Single and paired swaps in a nanobody modelled against a DUF4351 protein

The target was a DUF4351 domain-containing protein from Moorena, possibly a single domain of it, with the sequence: MQESVVYQRIIRQGLEQGKRNEVKLIIRLLNRRLGQINPQLQNQIEELSFDQLEDLGEALLDFETEVDLTNWLHQFRDK

The starting nanobody, numbered sequentially rather than by an antibody scheme, was: QVQLVESGGGLVQAEGSLRLSCLVSGDVSIYLFMGWYRQAPGKQREFVARINRFGGTKYADSVRGRFTISKDNSKKTLYLQMGSLQPEDTAVYYCRLLSLGGYWGQGTQVTVSS

Folding the sequences together gives this model.
């Protein structure tokens, strides 16, 4: 059945808020592990999908330096 | 402190079904996801399924369509409904919660006989 444009907008806004909350948690975990990270890396993290953010959450537990984060992010670049 | 306790494992015939449960205790108001992993003898632990706080799910290709992950927030319980089980699904199944740290349960054995 047809859903109103308003309902669809509310659902989309909820998903966007959920993604922003996951990004915030990932940044918090990275800061705990690595210290303050490069803002350009923060921007790259903000572009990840839900699935990629959750993969990063798993991987970051093994990071020792910011280079580990940079290397991890490179696997998702178009090259 | 967060603790995860799995249950529901056992011996089941091929094509059978099982439902695993993971009871979560402690403060878990902030987490990235909860999930299930498994480890067969002689193999590395592998991802099975996960669910985030918003209900979004991901499944390993090998279990897609056969397993369903879900959660009941009021009971603080994570579930894995496993259907169409095959001998290659035999493993110890582990509950995981990813929050400010990574937490594992002790595991529950699932054995699928042919």
């Amino acid at each position: 059945m047809q859903e109103s444009v308003v309902y669809q907008r509310i659902i989309r806004q909820g998903l966007e808020q959920g993604k922003r909350n996951e990004v915030k948690l990932i940044i918090r975990l990275l800061n705990r592990r690595l210290g303050q990270i490069n803002p350009q890396l923060q921007n790259q993290i903000e572009e990840l999908s839900f699935d990629q953010l959750e993969d990063l959450g798993e991987a970051l537990l093994d990071f020792e330096t910011e280079v580990d984060l940079t290397n991890w992010l490179h696997q998702f670049r178009d090259k | 402190q967060v603790q995860l306790v799995e249950s529901g494992g056992g011996l089941v015939q091929a094509e059978g079904s099982l439902r695993l449960s993971c009871l979560v205790s402690g403060d878990v108001s902030i987490y990235l996801f909860m999930g299930w992993y498994r480890q067969a003898p002689g193999k590395q632990r592998e991802f099975v399924a996960r669910i985030n706080r918003f209900g979004g799910t991901k499944y390993a290709d090998s279990v897609r369509g056969r397993f369903t992950i879900s959660k009941d927030n009021s009971k603080k319980t994570l579930y894995l409904q496993m259907g169409s089980l095959q001998p290659e699904d035999t493993a110890v199944y582990y509950c995981r919660l990813l929050s400010l740290g990574g937490y594992w349960g002790q595991g529950t054995q699932v054995t699928v006989s042919s």

All structures and binding effects described here were predicted by computation, and none was measured in the laboratory.

The first candidate carried G56H in CDR2, and its predicted affinity was much higher than that of the starting design. Gly56 had made no steady contact, whereas histidine packed against the target's Phe50 and hydrogen-bonded to its Asp51. The binder's Leu98 also gained packing on target Glu58. An imidazole ring offers both a flat face and polar nitrogens, which probably suited this pairing of aromatic and acidic neighbours. This candidate became the parent sequence.

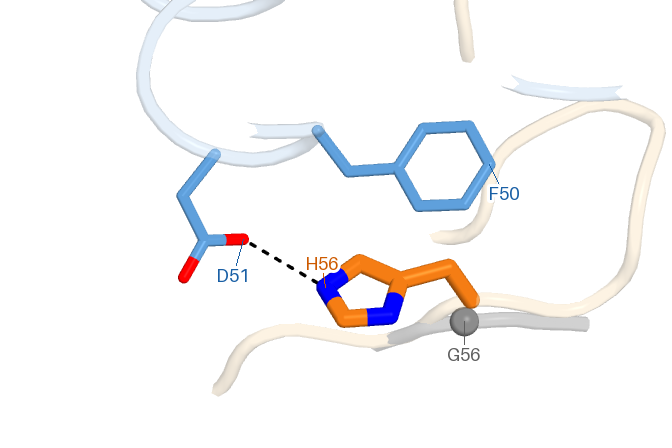
G56H beside target Phe50 and Asp51, with the old side chain gray, the new one orange and target residues blue. Dashes in these pictures mark polar contacts in a single prediction; the text counts only contacts that most of the models share.

The swap F33W, in CDR1, lowered predicted affinity sharply. Phe33 had packed on the target's Glu54. Tryptophan kept that contact, hydrogen-bonded to the same residue's backbone and reached target Glu58, so the contacts did not explain the loss. The parent sequence was retained.

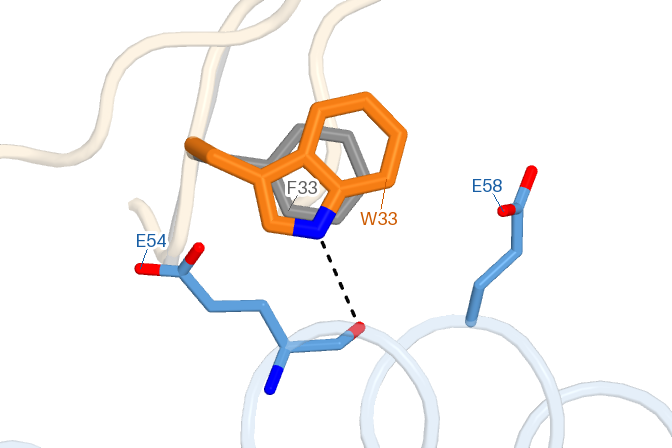
F33W with target Glu54 and Glu58.

Combining Y31A in CDR1 with G102R in CDR3 gave a much lower predicted affinity, and the pair was discarded. Tyr31 had only grazed the target's Leu25, and Gly102 its Leu61. The candidate could not be placed reliably on the target, and those faint contacts did not reveal which swap was responsible.

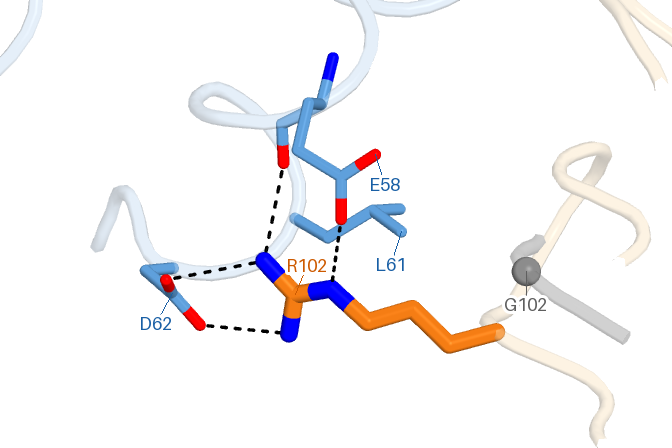
G102R with target Glu58, Leu61 and Asp62.

With I30D in CDR1, predicted affinity was essentially unchanged. Ile30 had packed against the target's Leu25, while aspartate formed a salt bridge with its Arg28. A hydrophobic contact seemed to have been traded for a charged one of similar worth, and the parent sequence kept isoleucine.

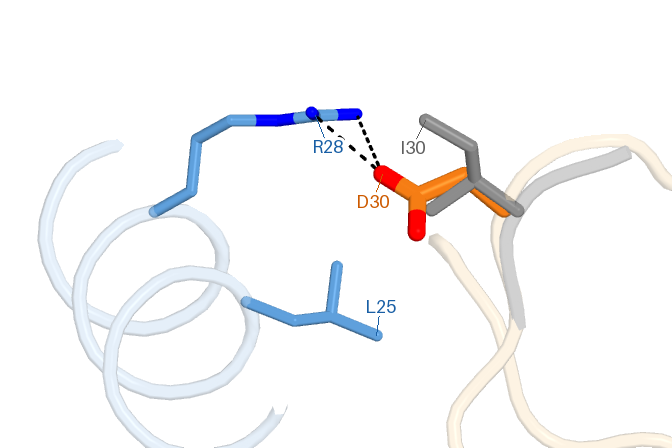
I30D with target Leu25 and Arg28.

Predicted affinity fell steeply with F54K in CDR2, which was not kept. The binder's Phe54 had rested on the target's Gly18 and Phe50, but the lysine candidate had no dependable binding geometry. Glycine leaves a helix surface open for a ring to lie against, and a flexible, charged chain was probably a poor substitute.

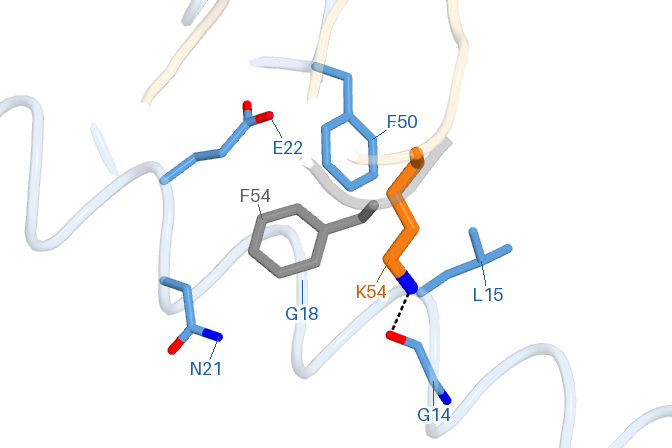
F54K with target Gly14, Leu15, Gly18, Asn21, Glu22 and Phe50.

R50I, also in CDR2, made predicted affinity much lower and was rejected. Arg50 had formed salt bridges with the target's Glu54 and Asp55, packed on that glutamate and hydrogen-bonded to the backbone of target Asp51. With isoleucine, the modelled complex became uncertain. A short hydrocarbon side chain can supply neither the charge nor the hydrogen bonds that this acidic patch appeared to need.

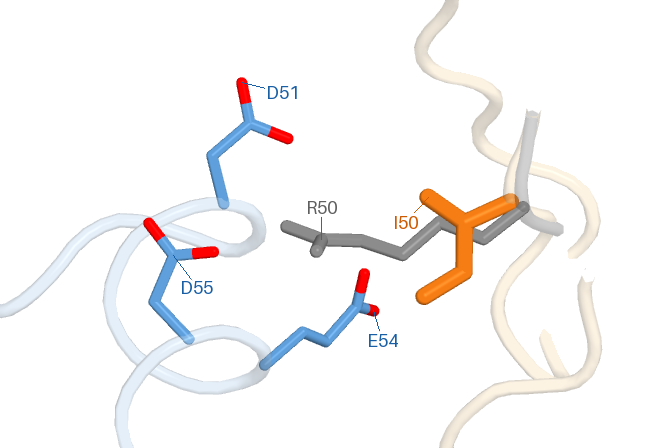
R50I laid onto the earlier design's pose, with target Asp51, Glu54 and Asp55.

The candidate with K58Y in CDR2 had a far lower predicted affinity and no trustworthy placement. In the parent sequence, Lys58 only brushed the target's Asp51 and Asp55, although it had formed a salt bridge with Asp55 in the starting design. Its positive charge may have mattered near these acids even without close contact, or the tyrosine ring may have fitted badly. Lysine stayed.

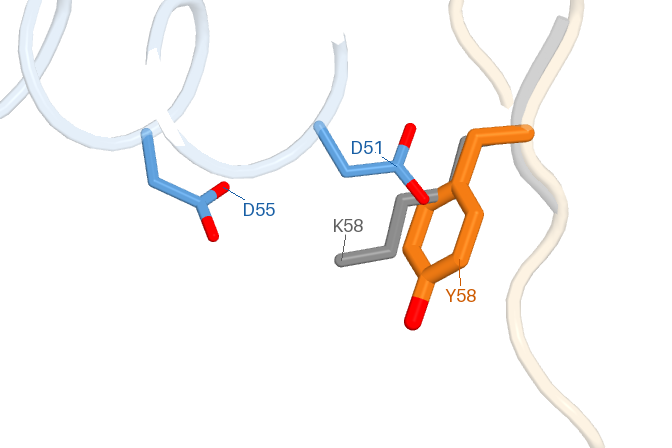
K58Y laid onto the earlier design's pose, with target Asp51 and Asp55.

In CDR3, L98Q brought a large drop in predicted affinity. Leu98 had packed against the target's Gly57, Glu58 and Leu61, and the glutamine candidate lacked a well-defined position on the target. The two side chains are similar in size, so the likelier problem was a polar amide on a surface that favoured hydrocarbon. The swap was dropped.

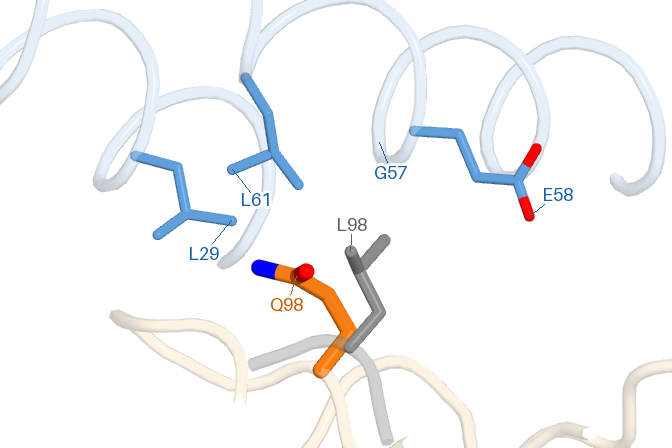
L98Q with target Leu29, Gly57, Glu58 and Leu61.

Y31M together with G102Q left predicted affinity far below that of the parent sequence, and neither was adopted. The marginal contacts of Tyr31 with target Leu25 and Gly102 with target Leu61 again explained little, and the candidate's orientation was unresolved. Either original residue might have supported loop shape, but the paired swaps could not separate their roles.

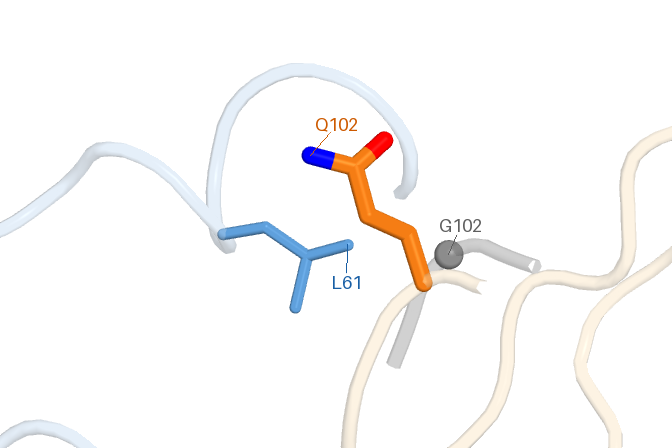
G102Q with target Leu61.

Pairing F33R with K58Y also yielded a much lower predicted affinity. The candidate gave up the ring that packed on target Glu54 and the lysine near target Asp51 and Asp55, and no convincing complex emerged. K58Y had caused a large loss by itself, so this result said little about arginine at position 33. The parent sequence stood.

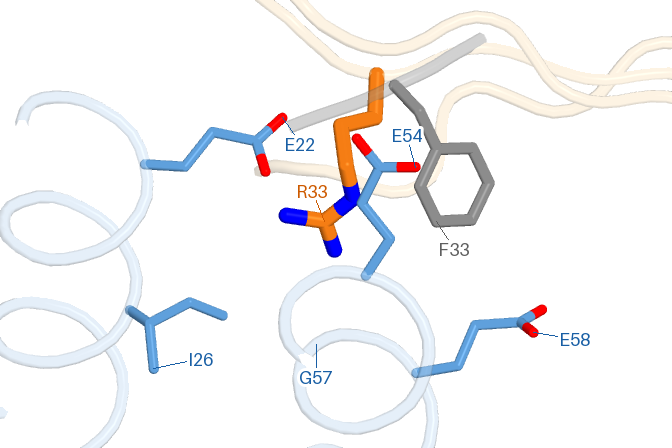
F33R laid onto the earlier design's pose, with target Glu22, Ile26, Glu54, Gly57 and Glu58.

F54Y in CDR2 and L100S in CDR3 together raised predicted affinity. Tyr54 preserved the packing on the target's Gly18 and Phe50 and added a hydrogen bond to its Asn21, as a hydroxyl on the ring allows. Ser100, like the leucine before it, made only glancing contact with target Leu29, Arg32 and Leu61. The binder's Arg96 also gained packing on target Glu58. The new hydrogen bond was a plausible source of the gain, but neither swap was tested alone. Both entered the parent sequence.

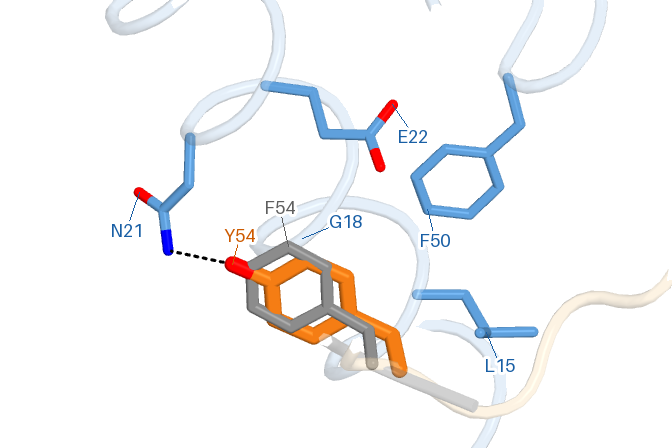
F54Y with target Leu15, Gly18, Asn21, Glu22 and Phe50.

On its own, F33R gave a much lower predicted affinity than the new parent sequence and was set aside. Phe33 now packed on the target's Glu54 and Glu58, while the arginine candidate could not be positioned with confidence. Opposite charge was evidently not enough, perhaps because the ring lay against the hydrocarbon portions of these glutamates.

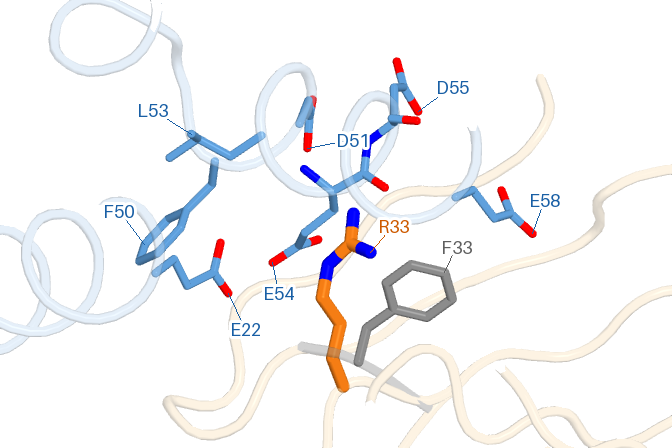
F33R laid onto the earlier design's pose, with target Glu22, Phe50, Asp51, Leu53, Glu54, Asp55 and Glu58.

Predicted affinity was likewise far lower with F33E, which was not retained. The ring that packed on target Glu54 and Glu58 was gone, and the binding geometry was uncertain. Repulsion between acids may have contributed, but tryptophan and arginine had also fared badly here. The common explanation was more probably a requirement for the size and shape of phenylalanine.

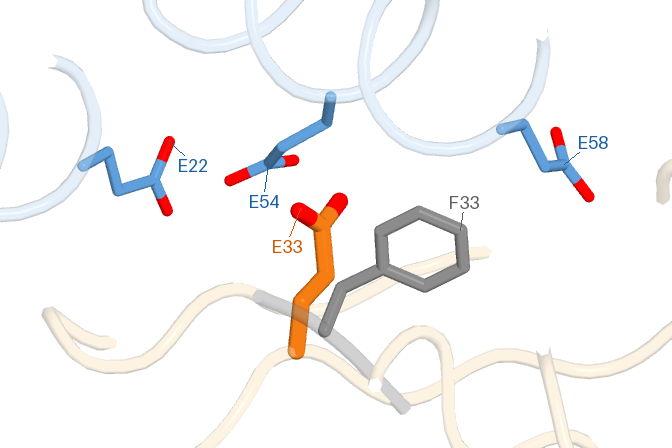
F33E laid onto the earlier design's pose, with target Glu22, Glu54 and Glu58.

Y54H reduced predicted affinity greatly, so tyrosine remained. Tyr54 had covered the target's Gly18 and Phe50 while hydrogen-bonding to its Asn21, whereas histidine gave no reliable model of the complex. Since phenylalanine had served here without that bond and lysine had not, the site seemed to favour a hydrophobic six-membered ring over a smaller, more polar one.

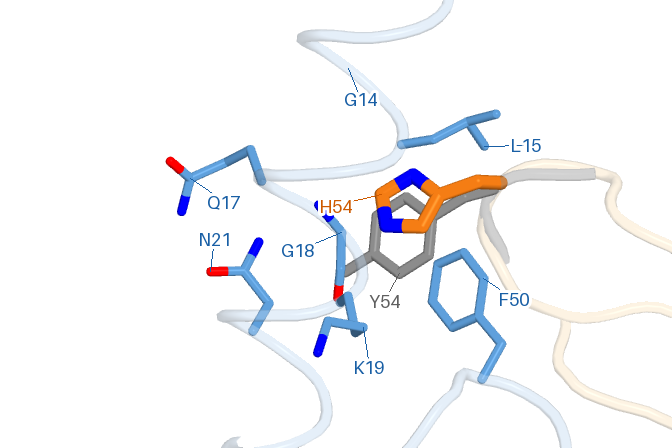
Y54H laid onto the earlier design's pose, with target Gly14, Leu15, Gln17, Gly18, Lys19, Asn21 and Phe50.

The CDR2 swap N52K produced a much lower predicted affinity and was abandoned. Asn52 had hydrogen-bonded to the target's Glu22 and Glu54 and packed on the latter. Lysine might seem a natural partner for these acids, yet its placement was left in doubt. Its long chain probably could not reproduce the geometry of a compact amide bridging them.

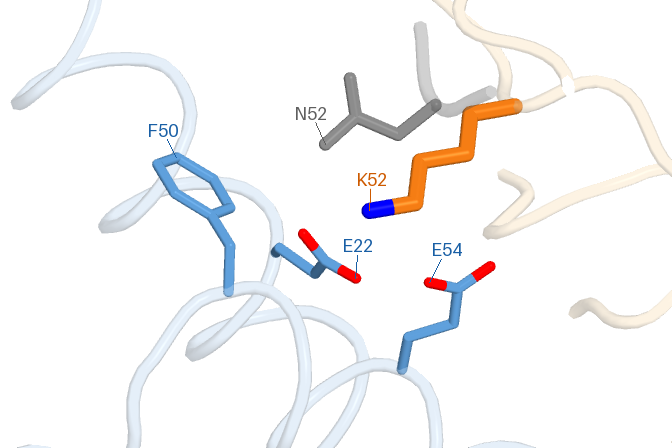
N52K with target Glu22, Phe50 and Glu54.

For L32I in CDR1, predicted affinity was lower. Leu32 had packed on the target's Glu22, Leu25 and Ile26. Isoleucine kept Leu25 and Ile26, lost Glu22, and touched target Leu29 and Glu54. Elsewhere, the hydrogen bonds from binder Asn52 to target Glu22 and from binder Tyr54 to target Asn21 disappeared. Branching closer to the backbone may have shifted the binder enough to disturb CDR2, and leucine was kept.

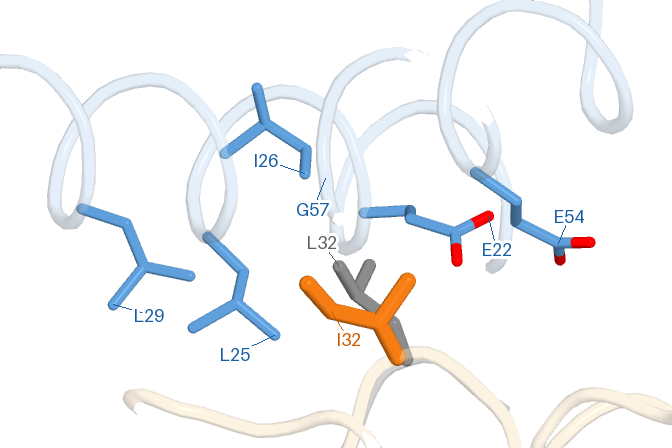
L32I with target Glu22, Leu25, Ile26, Leu29, Glu54 and Gly57.

G102S in CDR3 left predicted affinity about the same and was not carried forward. Gly102 had scarcely reached the target's Leu61, and serine made no lasting contact, although the binder's Leu32 gained packing on target Gly57. Glycine was therefore not indispensable here, though this did not settle whether the larger residues tried earlier could be tolerated.

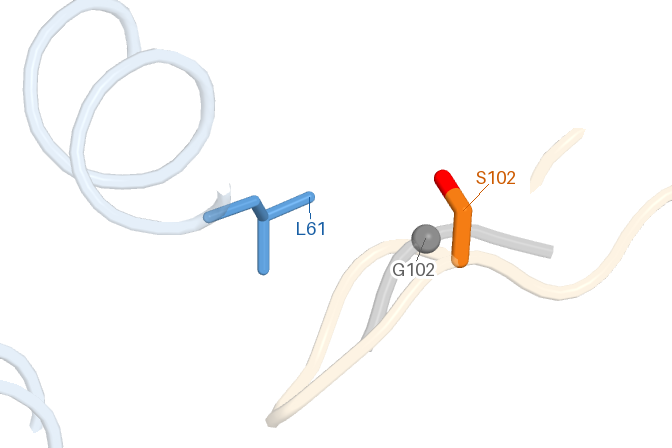
G102S with target Leu61.

When I30D was tried again on the current parent sequence, predicted affinity was higher. As before, packing on the target's Leu25 gave way to a salt bridge with its Arg28, a natural partner for a carboxylate. The parent sequence had acquired F54Y and L100S since the neutral result, but the contacts did not show why the same exchange now helped. Asp30 was carried forward.

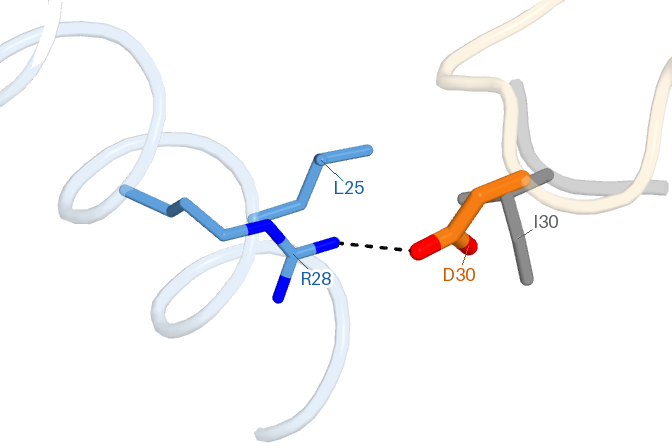
I30D with target Leu25 and Arg28.

Y54G in CDR2 combined with R96N in CDR3 gave a far lower predicted affinity, and the parent sequence was unchanged. Tyr54 had packed on the target's Gly18 and Phe50 and hydrogen-bonded to its Asn21, while Arg96 had formed a salt bridge with target Glu58. Without the ring and the charge, no credible pose was found. Either loss could have been sufficient.

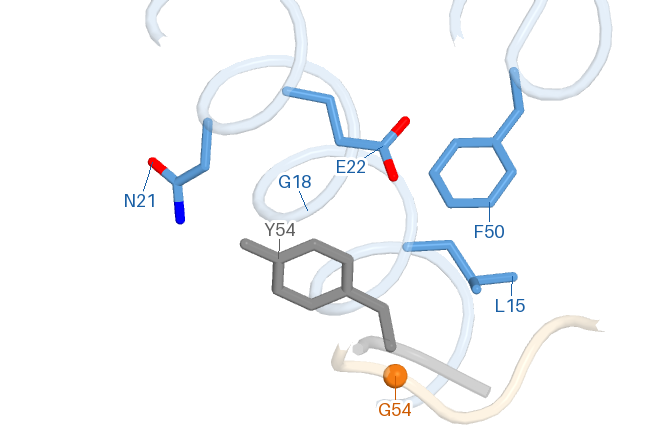
Y54G with target Leu15, Gly18, Asn21, Glu22 and Phe50.

The best design overall carried I30D, F54Y, G56H and L100S. Its predicted affinity was much higher than that of the starting nanobody, and its interface was modelled with confidence. Its sequence was: QVQLVESGGGLVQAEGSLRLSCLVSGDVSDYLFMGWYRQAPGKQREFVARINRYGHTKYADSVRGRFTISKDNSKKTLYLQMGSLQPEDTAVYYCRLLSSGGYWGQGTQVTVSS

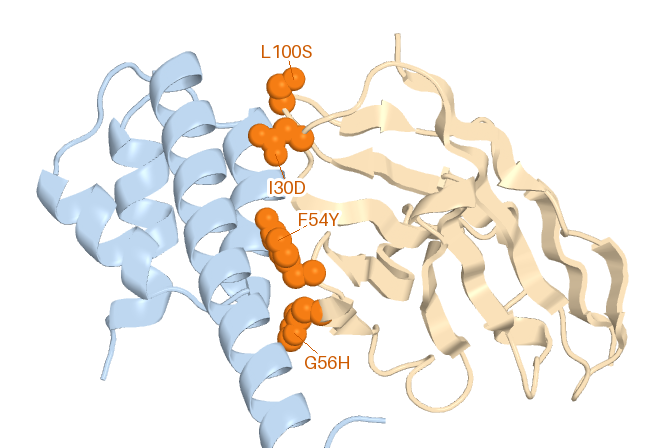
The whole final complex, with the target pale blue, the binder pale orange and side chains that differ from the start as orange spheres.

Taken together, the predictions favoured a binder that met the acidic side chains of this helical site with positive charges and hydrogen-bond donors. In the final model, binder Arg50 paired with target Glu54 and Asp55, binder Lys58 with target Asp55, and binder Asn52 bridged target Glu22 and Glu54. Target Glu58 received a salt bridge from binder Arg96 and a hydrogen bond from framework Tyr37, although neither was tested in isolation. An acid was favoured at binder position 30, opposite target Arg28, but only in the later background.

The predictions also favoured closely fitted rings and hydrophobic side chains. Histidine at binder position 56, against target Phe50 and Asp51, gave the largest gain. Position 54 suited tyrosine or phenylalanine over target Gly18 and Phe50, and position 33 suited phenylalanine against target Glu54 and Glu58. Leucine was preferred at position 32, against target Leu25 and Ile26, and at position 98, against target Gly57 and Glu58. Positions 100 and 102 made little contact and accommodated serine.

The models argued against removing the positive charges at binder positions 50 and 58, placing glutamine at 98 or histidine at 54, and changing Tyr31 and Gly102 together. They also disfavoured adding basic residues simply because the site was acidic, since arginine at 33 and lysine at 52 or 54 each lowered predicted affinity greatly. Even the conservative swaps F33W and L32I reduced it, which suggested that shape mattered as much as chemical class.